# Designing a minibinder for a DpnII-like domain protein

The target is the restriction endonuclease type II DpnII-like domain-containing protein from Mycoplasmopsis felis.

Target sequence: MLDLISNKIINNLVDYVLGVEVGLDSNSRKNRTGKSVETIIENHILESGYIENHTYFKQTTLRKVFTSVNLNNSFNKDILEKQFDFILLDKFNNIYCIECNFYQKNGSKLNEVARSYKHLYLESKSIDGFNFIWITDGIGWKGSKKILEDVFGTIPHLYNIKDLENGILKNLSPKVNKINNKSFSSIY

Starting minibinder: HEGEESEEEREERLRREFVKGLMRLLEELKKLYDKYAKTPEQKERMRQYMYRQGQEYLKAFEERAAAQ

Computed backbone of the complex, before any changes:
């Protein structure tokens, strides 16, 4: 039927269409006290059980990650060399590559990013075990209805900070990927 | 494939169709929101109404998709 997160799609699209800021409104003072959005996301990764430089990595490429954990890979060069804000390796042989873009970007930058990430998803969706995640918020989406339709209709892992607070990173996938290198179990 | 959609392709098509129809509904509801929801309480009530309308749309969408 539809994807597992249909209620989340409804609630997020309502909030984005209305321009309701989600996930960071109560945190505005925290941002002024030095807590970056990336730090907020990293805390959610840690709370979900990932371990820095072991099962999650920051500001790096898949090539560097696989080298550092001494794992083989069969991914194409374009994916291996792309830098992601976070890379997660789960115990089911799944790889989650995360990009974060938040409310402070204007609409034209958001449109460019959305086209790029839609393209990345479409080119990578056939790669078993690879999962692209885009974390963003609603303030940059205000007035961008056509792009909202496009990205929510295309990218399955499109989340905001509220979704992270509700534990989405703990519930990404229990499926064991048998085509990927099973040696992920060696780092767990 | 040639002539028959995979389950993954079907789910992707249904997702695109669902989001497209949902956005049309929400755009119409936003017109009412912009015109009539002036106080914070009215905005919150309309926001909750829009959630419920989205859920009803999902239910109808799923019934139509299951009939295919």
């Amino acid at each position: 039927m539809l994807d597992l997160i249909s209620n989340k799609i409804i609630n997020n699209l309502v909030d984005y269409v209305l321009g309701v800021e989600v996930g960071l409104d109560s945190n505005s003072r925290k941002n002024r006290t030095g807590k970056s959005v990336e730090t907020i996301i990293e805390n959610h990764i840690l709370e979900s059980g990932y371990i820095e430089n072991h099962t999650y990595f920051k500001q790096t490429t898949l090539r560097k990650v696989f080298t550092s954990v001494n794992l083989n890979n069969s991914f194409n060069k374009d994916i291996l060399e792309k830098q992601f804000d976070f890379i997660l390796l789960d115990k089911f042989n799944n790889i989650y590559c995360i990009e974060c873009n938040f409310y402070q970007k204007n609409g034209s930058k958001l449109n460019e990013v959305a086209r790029s990430y839609k393209h990345l998803y479409l080119e990578s969706k056939s790669i078993d075990g690879f999962n692209f995640i885009w974390i963003t918020d609603g303030i940059g989406w205000k007035g961008s209805k056509k792009i909202l339709e496009d990205v929510f209709g295309t990218i399955p892992h499109l989340y905001n900070i509220k979704d992270l607070e509700n534990g989405i990173l703990k519930n990404l996938s229990p499926k064991v990927n048998k085509i990927n290198n099973k040696s992920f179990s060696s780092i767990y | 494939h040639e002539g028959e959609e995979s389950e993954e392709e079907r789910e992707e098509r249904l997702r695109r169709e669902f989001v497209k129809g949902l956005m049309r509904l929400l755009e119409e509801l936003k017109k009412l929101y912009d015109k009539y929801a002036k106080t914070p309480e009215q905005k919150e009530r309309m926001r909750q109404y829009m959630y419920r309308q989205g859920q009803e749309y999902l239910k109808a969408f799923e019934e139509r998709a299951a009939a295919q």

Every structure and binding outcome here comes from prediction, not measurement.

## 1. L22M, L26M and F61M

What do three methionine replacements do to the starting design?

Result: The combination is computed to be strongly unfavorable, with no reliable bound pose. Originally, binder Leu22 rests on target Ile10 and Leu13, and binder Leu26 on target Leu13, Val14 and Val17. Phe61, in the binder's second helix, has no lasting contact. Flexible methionines may fit this greasy patch less snugly, but no single replacement can be blamed.

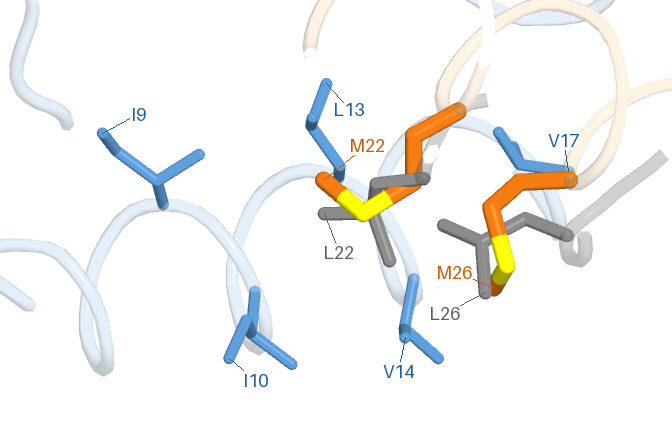
L22M and L26M laid onto the earlier pose near target Ile10, Leu13, Val14 and Val17, with old side chains gray, new ones orange and target residues blue. Throughout, dashed lines are the polar contacts of just the one model drawn; the text goes by what most predictions agree on, which may be fewer bonds.

## 2. L22W

How does tryptophan fare at binder position 22?

Result: This replacement is computed to be highly unfavorable, and the docking becomes uncertain. Tryptophan's rigid double ring is probably too bulky for the space that leucine fills against target Ile10 and Leu13.

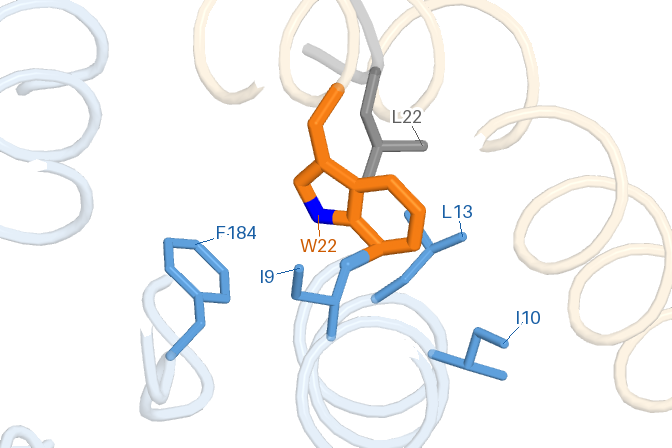
L22W beside target Ile9, Ile10 and Leu13.

## 3. F18V

What happens when Phe18, in the binder's first helix, becomes valine?

Result: The change is computed to be unfavorable. Phenylalanine lies against target Ile10, whereas valine only grazes target Leu4 and Ile5, and binder Leu22 loses Ile10 too. Binder Lys30, Gln55 and Phe61 pick up target Leu18, Asn7 and Leu4, respectively, but this apparently cannot make up for leaving Ile10 less covered.

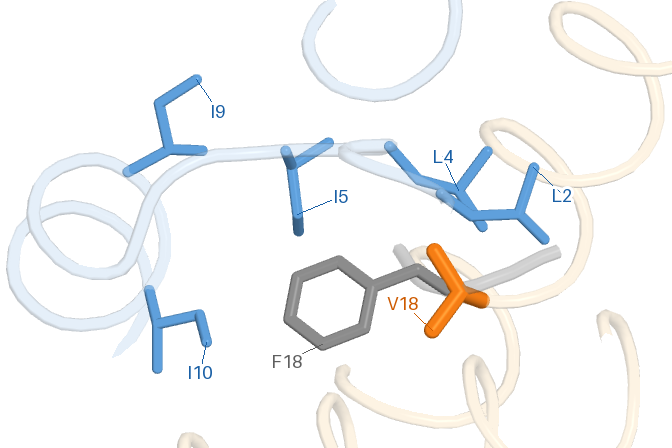
F18V near target Leu4, Ile5 and Ile10.

## 4. L26G

What follows from removing the side chain of binder Leu26?

Result: Glycine is computed to be very unfavorable, leaving no dependable model of the complex. It offers nothing to replace leucine's packing against target Leu13, Val14 and Val17, and it may also loosen the binder's first helix.

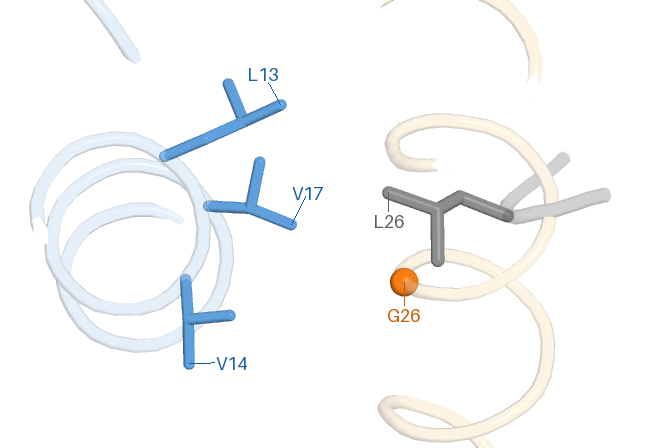
L26G opposite target Leu13, Val14 and Val17.

## 5. L26I, E27Y and R47H

How do two replacements in the first helix combine with one in the second?

Result: Together they are computed to be favorable, and this design becomes the current lead. Binder Ile26 keeps leucine's partners, target Leu13, Val14 and Val17. Binder Tyr27 retains glutamate's contact with target Lys145 and adds Val17. Binder His47 trades arginine's salt bridge to target Asp15 for a hydrogen bond, stays against Leu18 and also reaches Val20.

The two rings plausibly cover more hydrophobic surface while keeping polar groups available, though the credit belongs to the set.

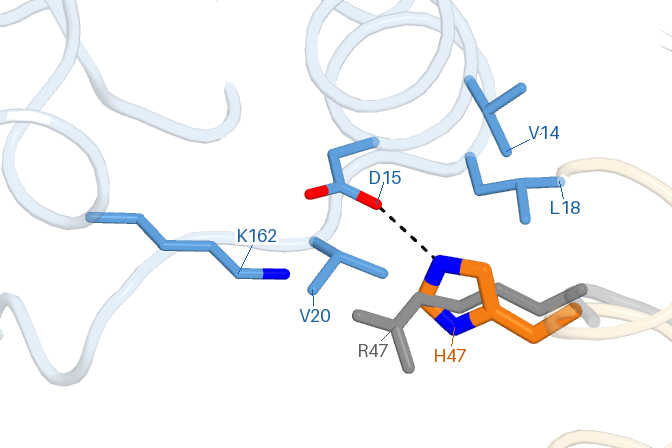
R47H among target Asp15, Leu18 and Val20.

## 6. L14P

What does proline do at binder position 14?

Result: L14P is computed to be strongly unfavorable, and the binder has no well-defined placement. In the current lead, Leu14 touches only target Met1. The likelier problem is the backbone: proline lacks the amide hydrogen a helix needs and may kink the binder's first helix.

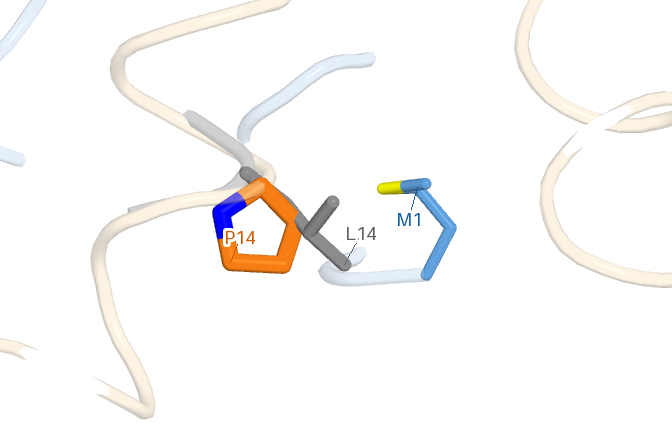
L14P laid onto the earlier pose beside target Met1.

## 7. L14I and R15K

What comes of replacing two neighbors with chemically similar residues?

Result: The pair is computed to be very unfavorable, with no trustworthy pose. Besides binder Leu14's contact with target Met1, the current lead has binder Arg15 leaning on target Ile5 and hydrogen bonding to the backbone of Phe152 and Ile155. Lysine keeps the charge but may not bridge both backbone sites as arginine's broad tip does. Isoleucine could also contribute to the loss.

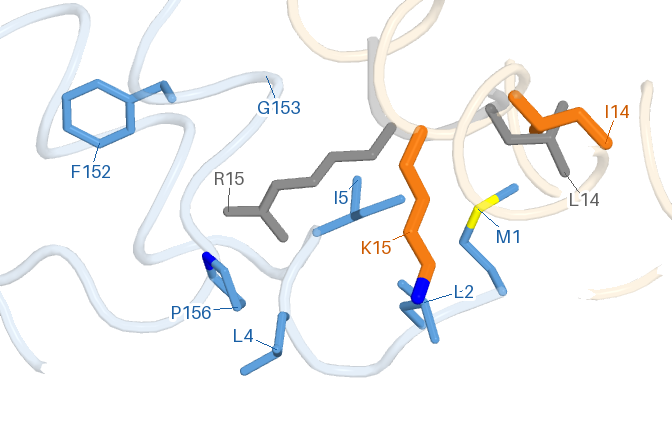
R15K and L14I placed on the earlier pose near target Met1, Ile5 and Phe152.

## 8. R15E

What if the charge at binder position 15 is reversed?

Result: Again the change is computed to be highly unfavorable, and no clear binding mode emerges. Glutamate cannot donate arginine's hydrogen bonds to the backbone of target Phe152 and Ile155, and its negative charge would likely be unwelcome near carbonyl oxygens.

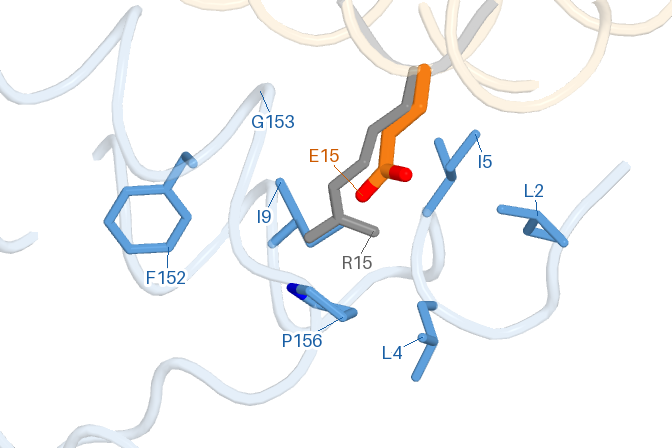
R15E laid onto the earlier pose near target Ile5, Phe152 and Gly153.

## 9. K30R and E62D

How do two charge-preserving replacements fare?

Result: They are computed to be strongly unfavorable, leaving the pose unresolved. In the current lead, binder Lys30 lies against target Val17, while binder Glu62 has no persistent partner. Arginine is bulkier than lysine and aspartate suits helices less than glutamate, but the contacts do not explain so large a drop.

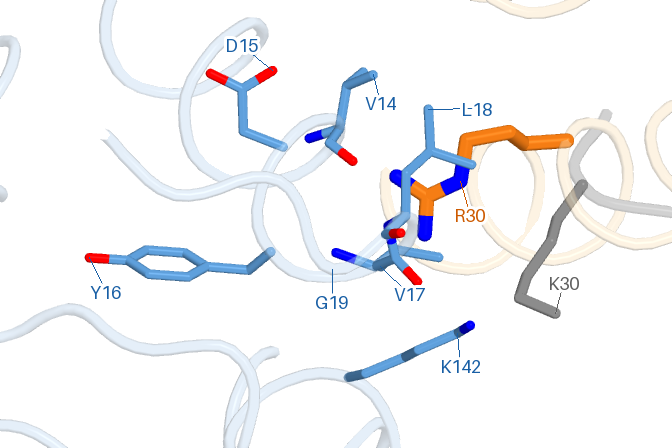
K30R placed on the earlier pose near target Val17 and Leu18.

## 10. L58Y

How does tyrosine do in place of Leu58 in the binder's second helix?

Result: Tyrosine is computed to be very unfavorable, and the complex cannot be modelled with confidence. Leucine sits against target Ile10, alongside binder Phe18. A longer ring with a polar hydroxyl may crowd this hydrophobic cluster.

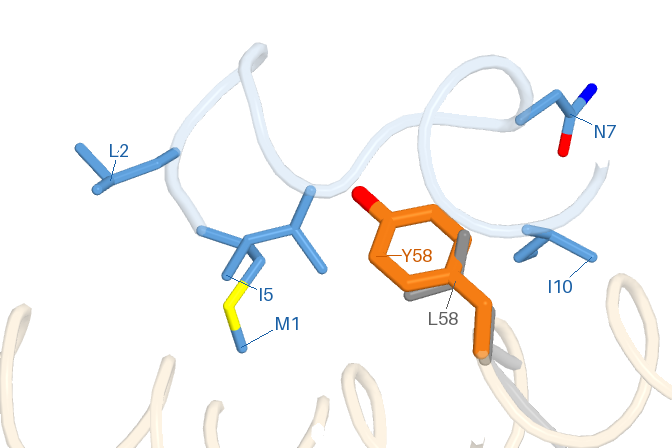
L58Y laid onto the earlier pose near target Ile5, Asn7 and Ile10.

## 11. Q55N

What is the effect of shortening binder Gln55 by one carbon?

Result: This step is computed to be highly unfavorable, with no settled pose. Glutamine touches target Asn7 in the current lead. Asparagine may fall short of it and is a poorer helix former, although that one contact hardly accounts for the size of the effect.

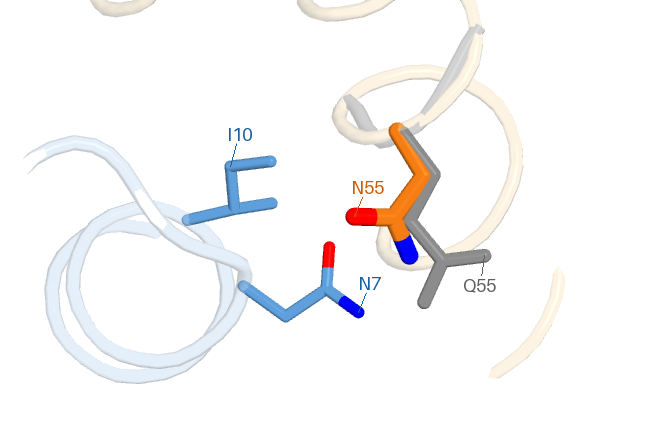
Q55N placed on the earlier pose beside target Asn7 and Ile10.

## 12. F18M and Y27W

What happens when one aromatic residue becomes methionine and another grows?

Result: The pair is computed to be unfavorable. Binder Met18 keeps no steady contact where phenylalanine meets target Ile5 and Ile10. Binder Trp27 retains target Val17 and Lys145 and adds Gly143, while binder His47 loses target Val20. The loss at position 18 echoes step 3 and is a plausible cause, but tryptophan is not tested alone.

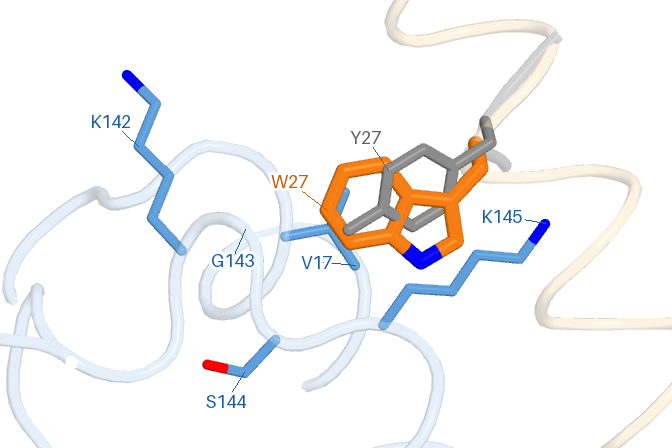
Y27W near target Val17, Gly143 and Lys145.

## 13. R16K and E62A

What do lysine at binder position 16 and alanine at 62 bring?

Result: This combination is computed to be favorable and becomes the current lead, retaining the replacements from step 5. Lysine rests on target Gly153 just as arginine does, and neither glutamate nor alanine at 62 holds a target contact. Alanine may steady the second helix, but the contacts leave the gain unexplained.

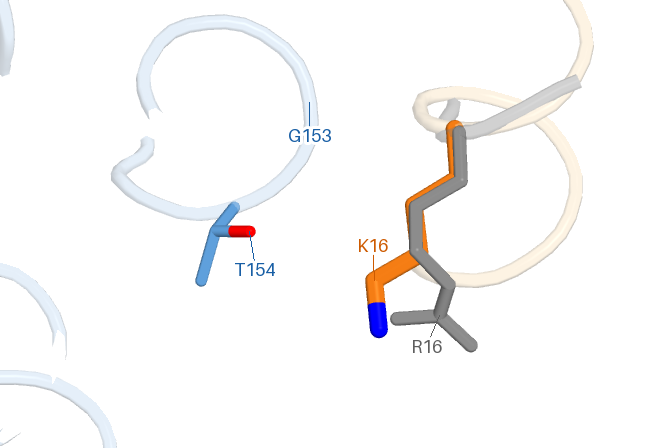
R16K beside target Gly153 and Thr154.

## 14. L32K

What does a charged residue do in place of Leu32 in the binder's first helix?

Result: The replacement is computed to be favorable and joins the current lead. Neither side chain makes lasting contact with the target, so any benefit is probably indirect. Lysine may simply suit a water-facing position better than leucine.

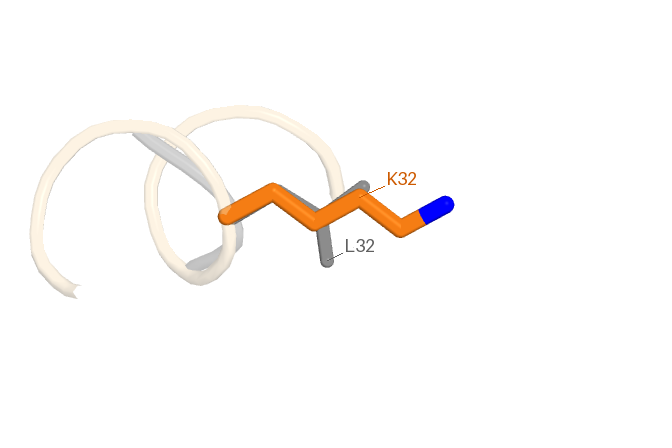
L32K, with no target residue close enough to be drawn.

## 15. R15F and G54F

How do two phenylalanines, one in each helix, fare?

Result: Together they are computed to be strongly unfavorable, and no convincing pose remains. Binder Arg15 touches target Gly153 and hydrogen bonds to the backbone of Phe152 and Ile155, which phenylalanine's ring cannot do. Binder Gly54 only brushes target Ile10, and a ring there may not fit. Either replacement could be responsible.

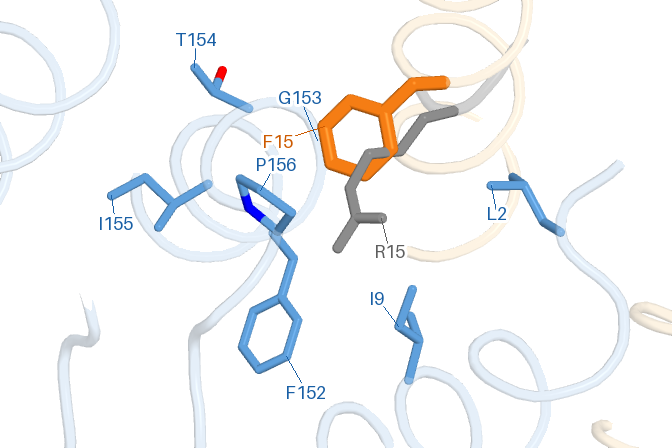
R15F laid onto the earlier pose near target Phe152, Gly153 and Ile155.

## The final design

The best design comes from step 14 and carries R16K, L26I, E27Y, L32K, R47H and E62A. It is computed to be far more favorable than the start, with a confidently predicted interface.

Final sequence: HEGEESEEEREERLRKEFVKGLMRLIYELKKKYDKYAKTPEQKERMHQYMYRQGQEYLKAFAERAAAQ

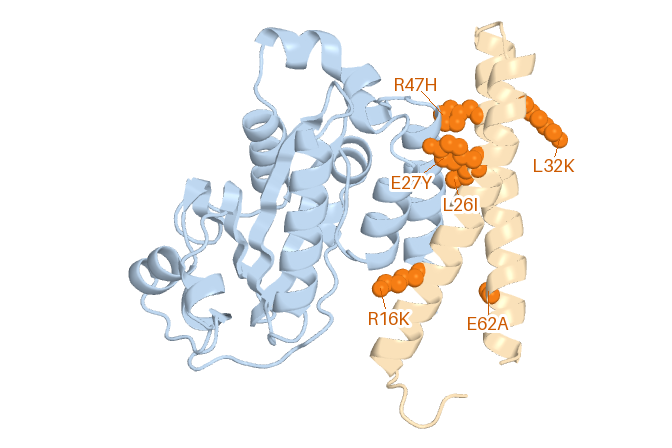
The final complex, with the target pale blue, the binder pale orange and side chains that differ from the start as orange spheres.

## What this target wants

The predictions favor hydrophobic cover over target Ile10, Leu13, Val14, Val17 and Leu18. On the binder, that means phenylalanine at 18, leucine at 22 and 58, and isoleucine or leucine at 26. Binder Val19, Met23 and Met50 add further packing, with the first two reaching target Glu149, though none of the three is varied here.

Among polar contacts, the models favor binder Arg15 against the backbone of target Phe152 and Ile155, and Gln55 over asparagine. The best design also pairs binder Glu12 with target Lys125, hydrogen bonds binder His47 and Tyr51 to target Asp15, and lays binder Tyr27 across target Val17 and Lys145. Away from the interface, lysine is preferred to leucine at binder position 32.

The predictions argue against large aromatic rings at binder positions 22 and 58, a smaller side chain at 18, glycine at 26, proline at 14 and glutamate at 15. Even conservative replacements can carry a large predicted cost.